Side-chain substitutions in a minibinder against anthranilate phosphoribosyltransferase

The surface covered by this binder consisted of the edge of a beta sheet, the largely nonpolar helix faces on either side of it, and a rim of more polar loops. It belonged to anthranilate phosphoribosyltransferase from Actinomycetes, an enzyme of tryptophan biosynthesis. The binder had 64 residues, folded into two strands followed by two helices. All structures and binding effects described here were computed, and experiments would be needed to confirm them.

Target sequence: MTGQETASDTPRKRWADILSALTDRRDLTGVDTEWAMGEVMRGAADDARLGGLLVGLRPKGESVAELDGLVRAMDAHAVRVRADGPLLDIVGTGGDMARTVNISTVPAIVAAAAGARIVKHGHRSASSACGSADLLEELDVVIDLPPVTVPRVLAEGGTASCFAPVFHPAMRHASSVRRQLGVPTTFNVLGPLTNPAAPDAAAIGVADARMAPIIAGVRARRNRSALVFRGDDGLDEPTVTERLGAAMTRAARAVDSGDAAELLGRWARVTAKPAESAASSAG

Starting binder sequence: MKKFEVFVVTKTEDGVTIQEVNVSNDKKDLEKLAEILEKAAEEDKKYSELLEIMGIILLLILSL

A model of the two together, with the target as the first chain:
Amino acid sequence: MTGQETASDTPRKRWADILSALTDRRDLTGVDTEWAMGEVMRGAADDARLGGLLVGLRPKGESVAELDGLVRAMDAHAVRVRADGPLLDIVGTGGDMARTVNISTVPAIVAAAAGARIVKHGHRSASSACGSADLLEELDVVIDLPPVTVPRVLAEGGTASCFAPVFHPAMRHASSVRRQLGVPTTFNVLGPLTNPAAPDAAAIGVADARMAPIIAGVRARRNRSALVFRGDDGLDEPTVTERLGAAMTRAARAVDSGDAAELLGRWARVTAKPAESAASSAG
Amino acid sequence: MKKFEVFVVTKTEDGVTIQEVNVSNDKKDLEKLAEILEKAAEEDKKYSELLEIMGIILLLILSL
């Protein structure tokens, strides 16, 4: 027998094994979550199985390996961005931005004006709350540009953003189930980990204390640097070392000189110009 | 006192390390975080300037 018909090799059996493990509160391997997510990304997972996966993972508590498997499958189906590095992302996991301005956006613009190569990754809010993409659109930045434009926008505009639906079109297969469930699930923390530009370093704010070390572990497994942080509101005026003091001076200079405001204006203008329009101008 | 958890993920010659730092607005805690970020920048030679800028971004975010 060539193993053609073993029960353990069929999608039905694999799903049953995965869901059984979750109901027993046993950890899955990264291979298991990568396979299951691959089924979702191919549109091969029915609603009951996806719903079971989503509701089963979070109460059990996600492991680094499980989250890494989901990320690997998303990356395998993503539209990729190639840009000269090193690249930096600044992002948060939290979805309660209704009361807080998107605090990752202003620092990203300041960092880009100071010379950092920032490529962001974001989505519009499904509710009336302001998302990171929503904020950028309010600042006249065109967000849903074709993937081929991202390297040009980065080079000419100083920074760029990857709109998640454009770069992760296979996630559409999960949309209906996620909408029907209507609660936060493991998939809500994948955005910061699946930037299609594969940033070399990322500053990641995390709302859920349990998830912060897990997200750090995924960055580590994928051989990428990160500052993963979580905390209370604000600090009193902090004291910093001489080296960080120099970097604060560069940031302040970018703001005080008008470079940050100028970069935002340039970014908006570059995104408003189609790629074919720029090519036809001969200059 | 305001408190923060920071996980510093650093690429080194021998692999990737994760260091947890618990920070308050006490001067000693902030100096320790700055030292960790400086060491990470030295270890992650390719991104040393970016790690300094990440430190600025982190301090701005933690100040909000």
């Amino acid at each position: 027998m060539t193993g053609q018909e073993t029960a353990s090799d069929t999608p039905r059996k694999r799903w049953a094994d995965i869901l059984s493990a979750l109901t027993d509160r046993r950890d899955l391997t990264g291979v298991d979550t990568e396979w299951a997510m691959g089924e979702v990304m191919r549109g091969a997972a029915d609603d009951a199985r996806l719903g079971g996966l989503l509701v089963g993972l979070r109460p059990k508590g996600e492991s680094v390996a499980e989250l890494d498997g989901l990320v690997r499958a998303m990356d395998a189906h993503a539209v990729r961005v190639r840009a000269d590095g090193p690249l930096l992302d600044i992002v948060g996991t939290g979805g309660d931005m209704a009361r807080t301005v998107n605090i990752s956006t202003v620092p990203a613009i300041v960092a880009a004006a100071a010379g950092a190569r920032i490529v962001k990754h974001g989505h519009r809010s499904a509710s009336s709350a302001c998302g990171s993409a929503d904020l950028l659109e309010e600042l006249d930045v065109v967000i849903d540009l074709p993937p081929v434009t991202v390297p040009r926008v980065l080079a000419e505009g100083g920074t760029a953003s990857c709109f998640a639906p454009v770069f992760h079109p296979a996630m559409r297969h999960a949309s209906s189930v996620r909408r029907q469930l209507g609660v936060p699930t493991t998939f809500n923390v994948l955005g910061p980990l699946t930037n299609p530009a594969a940033p070399d370093a990322a500053a990641i704010g995390v709302a859920d204390a349990r998830m912060a070390p897990i997200i750090a572990g995924v960055r580590a497994r994928r051989n990428r640097s990160a500052l993963v942080f979580r905390g209370d509101d604000g600090l009193d005026e902090p004291t910093v070392t001489e080296r960080l003091g120099a970097a604060m001076t560069r940031a302040a200079r970018a703001v005080d000189s008008g470079d940050a405001a100028e970069l935002l204006g340039r970014w908006a203008r570059v995104t408003a110009k189609p790629a074919e329009s720029a090519a036809s101008s001969a200059g | 006192m305001k408190k923060f958890e920071v996980f510093v993920v650093t690429k080194t010659e021998d692999g990737v390390t994760i260091q947890e730092v618990n920070v308050s607005n006490d001067k000693k805690d902030l100096e320790k975080l700055a030292e960790i970020l400086e060491k990470a920048a030295e270890e992650d030679k390719k991104y040393s300037e970016l790690l300094e800028i990440m430190g600025i971004i982190l301090l701005l975010i933690l100040s909000l």

At the outset, the binder's first strand extended the target's sheet, with binder E5, F7 and V9 making backbone hydrogen bonds to target R230, V228 and A226. Each variant was built on, and compared with, the working design, meaning the best one up to that point.

The first variant, A34K, replaced an alanine in the binder's first helix that rested against target T241 and L244. The modelled interaction stayed about the same, and the substitution was not kept. The lysine found no lasting partner, and binder F4 lost touch with target D232, which suggested that neither this contact nor the alanine's contributed much.

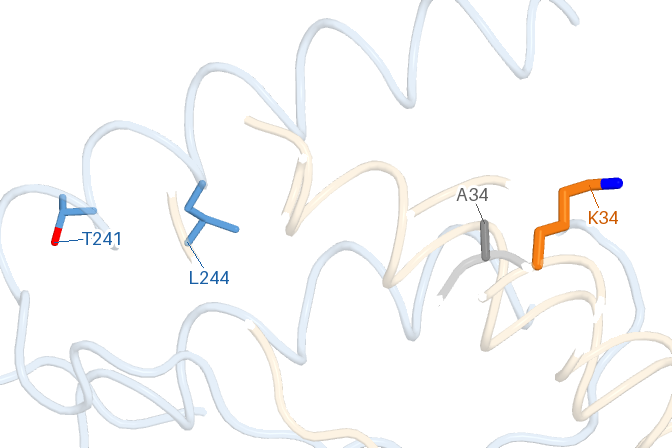
A34K beside target T241 and L244, with the old side chain in gray, the new one in orange and target residues in blue. Here and below, any dashes link polar atoms that lie close in one sampled model; the discussion ignores those that don't recur across predictions.

In the second helix, I53K put a charge where isoleucine had touched target A111 and A116. This made little difference to the modelled interaction, so isoleucine stayed. The binder shifted, and the lysine kept contact with A116 while hydrogen bonding to the backbone of target A114. Its long carbon stem may have partly stood in for the isoleucine.

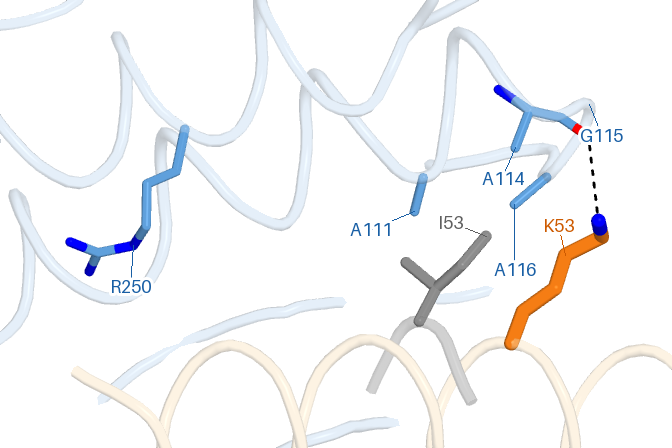
I53K with target A111, A114 and A116.

L58Y introduced a large aromatic ring in place of a second-helix leucine lying against target L227 and F229. The modelled interaction held roughly level, and leucine was retained. Tyrosine made no steady contact, and the backbone hydrogen bond from binder L62 to target L235 disappeared. The contacts did not explain why these losses cost so little.

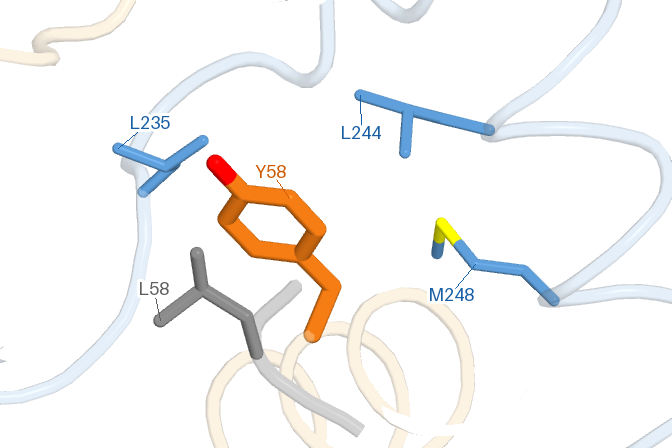
L58Y near target L235, L244 and M248, with the old binder laid onto the new pose.

E52V removed a second-helix glutamate that formed a salt bridge with target R243. With the modelled interaction essentially unchanged, the working design stood. Valine still touched R243 and also met target A247. Salt bridges near water often give little net benefit, so a small nonpolar contact may have been a fair exchange.

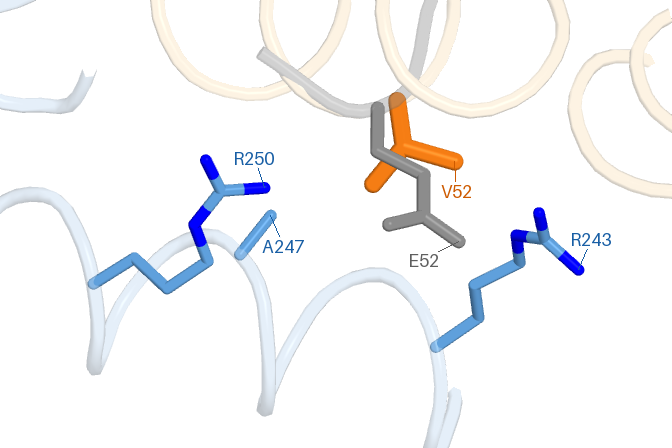
E52V with target R243, A247 and R250.

Near the start of the same helix, L50F enlarged a leucine that leaned on target P86. The modelled interaction was neither clearly stronger nor weaker, and the variant was set aside. Phenylalanine touched the same proline and gained no other partner, so its extra surface apparently went unused.

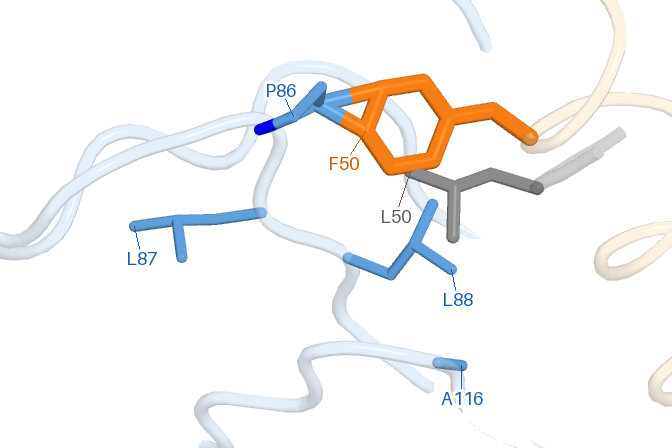
L50F beside target P86, L87 and L88.

The next variant combined V9E and M54V. Binder V9, in the first strand, touched target A216, R219, A220, S225 and A226, while binder M54, in the second helix, reached target L88, A201, A226 and L227. The modelled interaction got far weaker, and the pair was rejected. The binder could no longer be placed reliably, leaving no new contacts to interpret. Burying a charge beside the paired strands was a plausible cause, as was leaving a gap with the shorter valine, but neither substitution was tested alone.

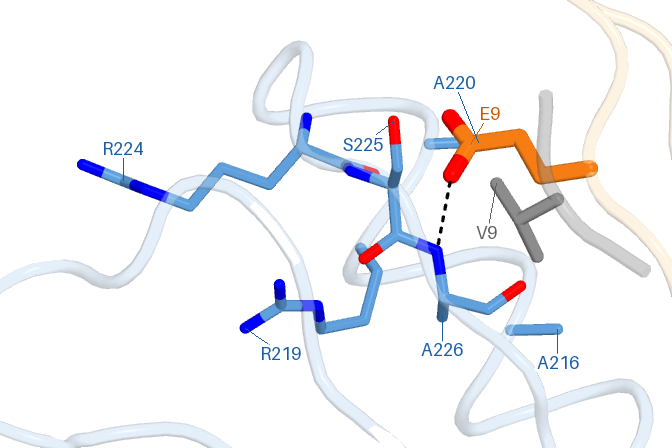
V9E with target A216, R219, A220 and A226.

M54E changed only the methionine, again at its site among target L88, A201, A226 and L227. Here the modelled interaction remained comparable, and methionine stayed. Glutamate preserved all those contacts except A226 and hydrogen bonded to the backbone of target A202, although binder E52 lost its salt bridge. Its reach and the new bond may have offset the cost of placing a polar group there.

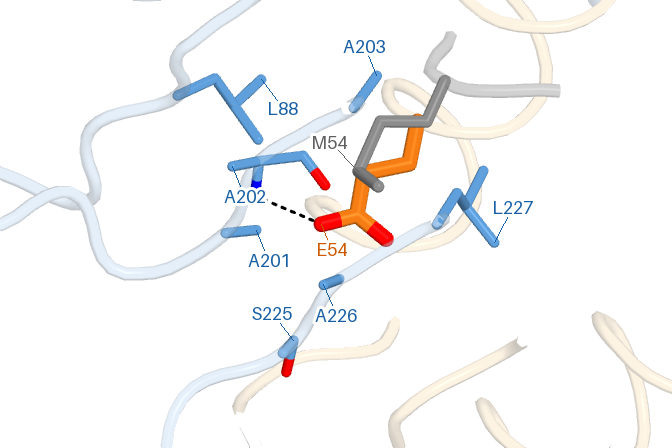
M54E among target L88, A201, A202 and L227.

D44N and I56W came together. Binder D44, in the loop between the helices, had hydrogen bonded to target S225, and binder I56, in the second helix, had touched target A247 and M248. No appreciable change in the modelled interaction followed, and neither was kept. Asparagine lost the hydrogen bond, while tryptophan lay against target A114 and A247. The two effects could have been small, or could have cancelled.

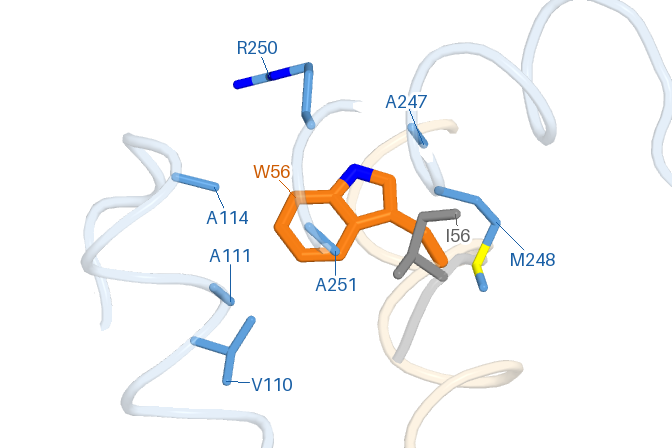
I56W with target A114, A247 and M248.

At the end of the second helix, S63T added a methyl group to a serine that only grazed target G234 and L235. The modelled interaction was much as before, so serine remained. Threonine reached target P238, but binder Y47 lost its contact with target P86 and its hydrogen bond to target D200, perhaps offsetting any gain.

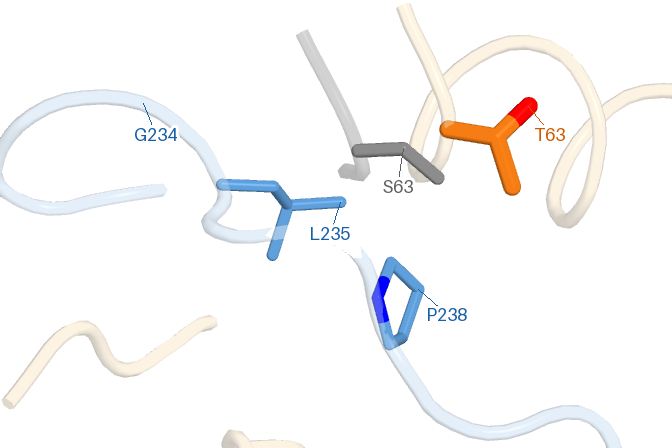
S63T near target G234, L235 and P238.

L62F altered the neighbouring leucine, which touched target L235 and shared a backbone hydrogen bond with it. This left the modelled interaction about where it had been, and the substitution was dropped. Phenylalanine kept both links and added target P238, while binder V8 and L37 lost contact with target L227. The larger ring seemed to redistribute contact without a net benefit.

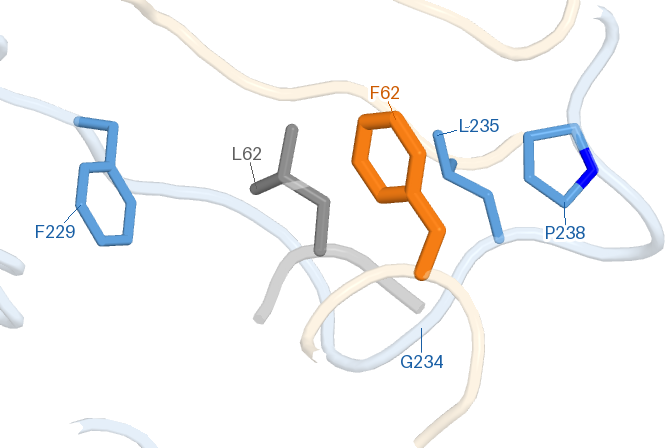
L62F with target F229, L235 and P238.

L51M changed a second-helix leucine that had no consistent contact with the target. The modelled interaction got stronger, and this variant became the working design. Methionine itself only brushed target S225. Further along the helix, binder L60 gained contact with target M248, while binder L62 lost both its links to target L235. The flexible side chain may have let the helix settle differently, though the contacts offered no clear explanation.

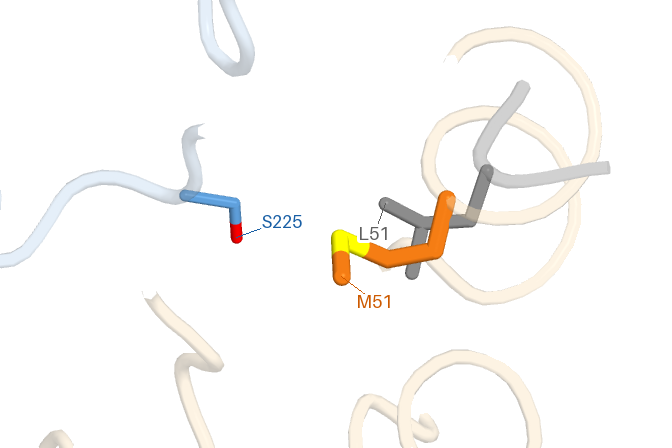
L51M beside target S225.

N25M was then made in the loop before the first helix, where the asparagine now lay against target G234. The result was a far weaker modelled interaction, and asparagine was retained. Yet methionine touched target L235 and P238, binder L60 reached target P107, and binder L62 recovered its links to L235. These gains did not account for the outcome. Asparagine can adopt backbone shapes that methionine disfavors, so the cost may have lain within the binder's own loop.

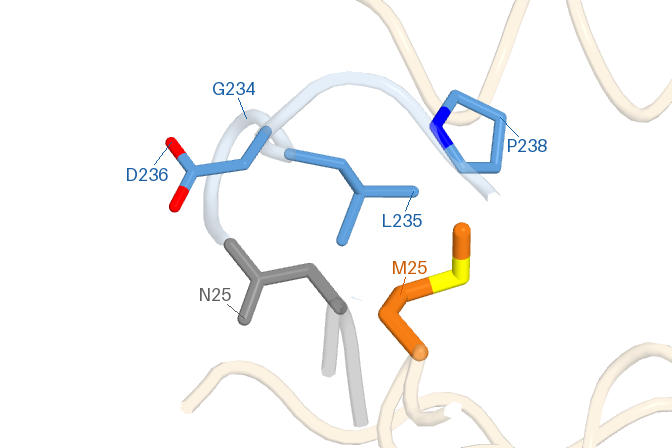
N25M with target G234, L235 and P238.

V8I and L60W enlarged two nonpolar residues, a first-strand valine touching target L227 and a second-helix leucine touching target M248. Together they made the modelled interaction stronger, and both joined L51M in the working design. Isoleucine kept the same partner, whereas tryptophan spread across target P107, V110, M248 and A251, and binder I61 lost contact with target I103. The broad ring covering nonpolar helix surface was the likelier contributor, but no variant separated the two.

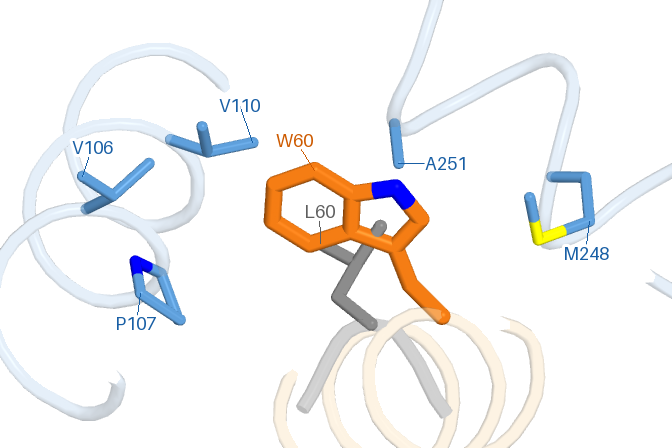
L60W among target P107, V110, M248 and A251.

In the second strand, V16Y replaced a valine that contacted target A220 and N223. The modelled interaction hardly moved, and valine stayed. Tyrosine extended to target R224 and S225 and hydrogen bonded to the backbone of N223, but binder K11 lost its own contact with N223. Contacts at this polar rim may have been worth little more than the water they displaced.

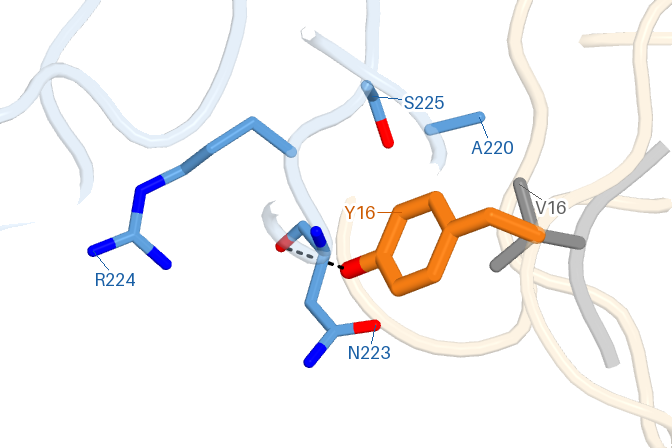
V16Y with target A220, N223, R224 and S225.

K27D reversed the charge of a first-helix lysine that, by this stage, had no stable target partner. The strength of the modelled interaction was similar, and the variant was not adopted. Aspartate made only glancing contact with target T241, and binder V9 lost touch with target R219. The position was probably too peripheral for its charge to matter.

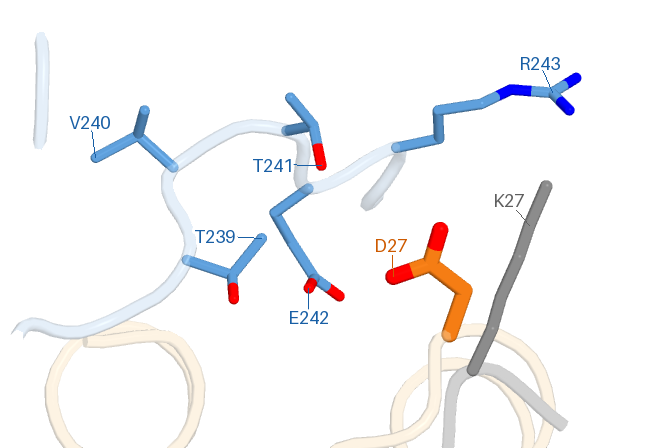
K27D near target T239, T241 and R243.

L59M exchanged a second-helix leucine that had touched target L244 at the start but no longer held any steady contact. The modelled interaction proved about equal, so leucine remained. Methionine did not engage the target either, as might be expected of a conservative exchange outside the main contact surface.

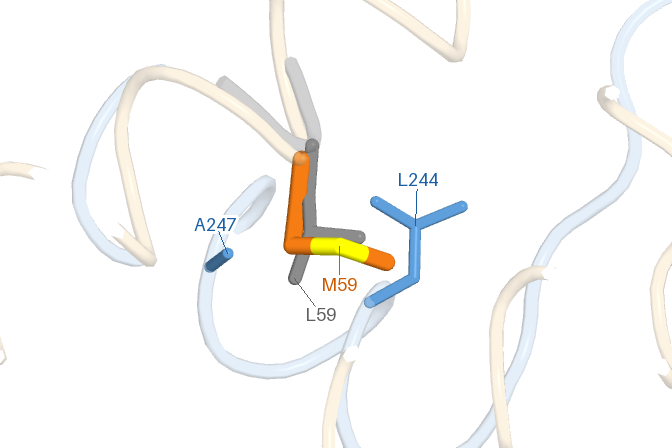
L59M with target L244 and A247.

Y47N shortened a residue in the loop between the helices, where tyrosine lay against target P86 and D200 and hydrogen bonded to the latter. The modelled interaction became far stronger, and the substitution was carried forward. Asparagine gave up those partners and hydrogen bonded to target S225, as binder D44 also did. A small polar residue may have secured the loop at the sheet edge and left the second helix more room, although the new bond alone hardly explained so large a gain.

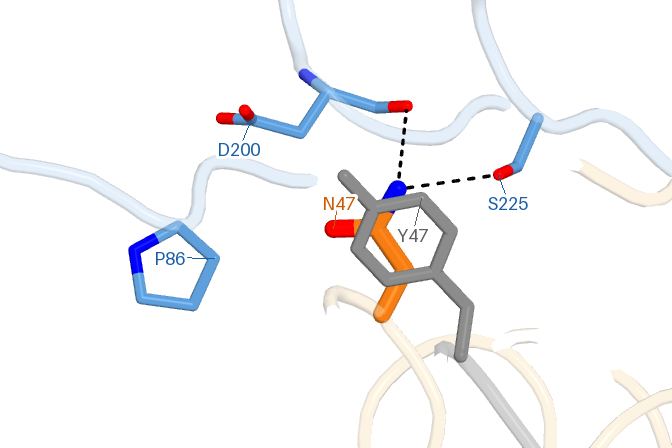
Y47N with target P86, D200 and S225.

The best design overall carried V8I, Y47N, L51M and L60W. Its modelled interaction was far stronger than that of the starting binder, and its interface was predicted with confidence.

Final binder sequence: MKKFEVFIVTKTEDGVTIQEVNVSNDKKDLEKLAEILEKAAEEDKKNSELMEIMGIILLWILSL

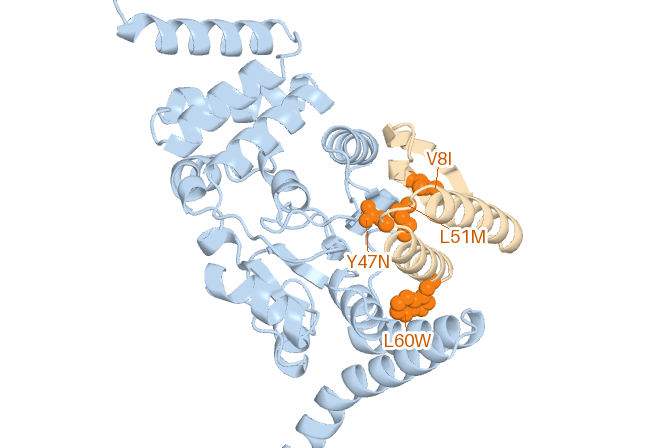
The whole final complex, with the target in pale blue, the binder in pale orange and the side chains that differ from the start as orange spheres.

Against this target, the predictions favored a binder strand paired through its backbone with target A226, V228, R230 and D232. On one side, nonpolar binder F7, V9, V16 and I18 covered the target helix from A212 to A220. On the other, binder I8, L37, M54 and L58 gathered around target L227, while binder L50, I53, I57 and I61 continued the nonpolar face. The favored design also had a broad aromatic at binder position 60, tested only alongside I8, facing target P107 and V110. It had methionine at 51 and short hydrogen-bonding side chains at 44 and 47, directed at target S225.

The predictions argued against combining a charge at binder position 9 with a shortened side chain at 54, and against methionine in place of the loop asparagine at 25. Long charged residues were tolerated at 53 and 54, where each found a backbone partner, but brought no advantage, and neither did larger rings at 16, 50, 58 or 62. Added contacts alone were a poor guide to a stronger modelled interaction.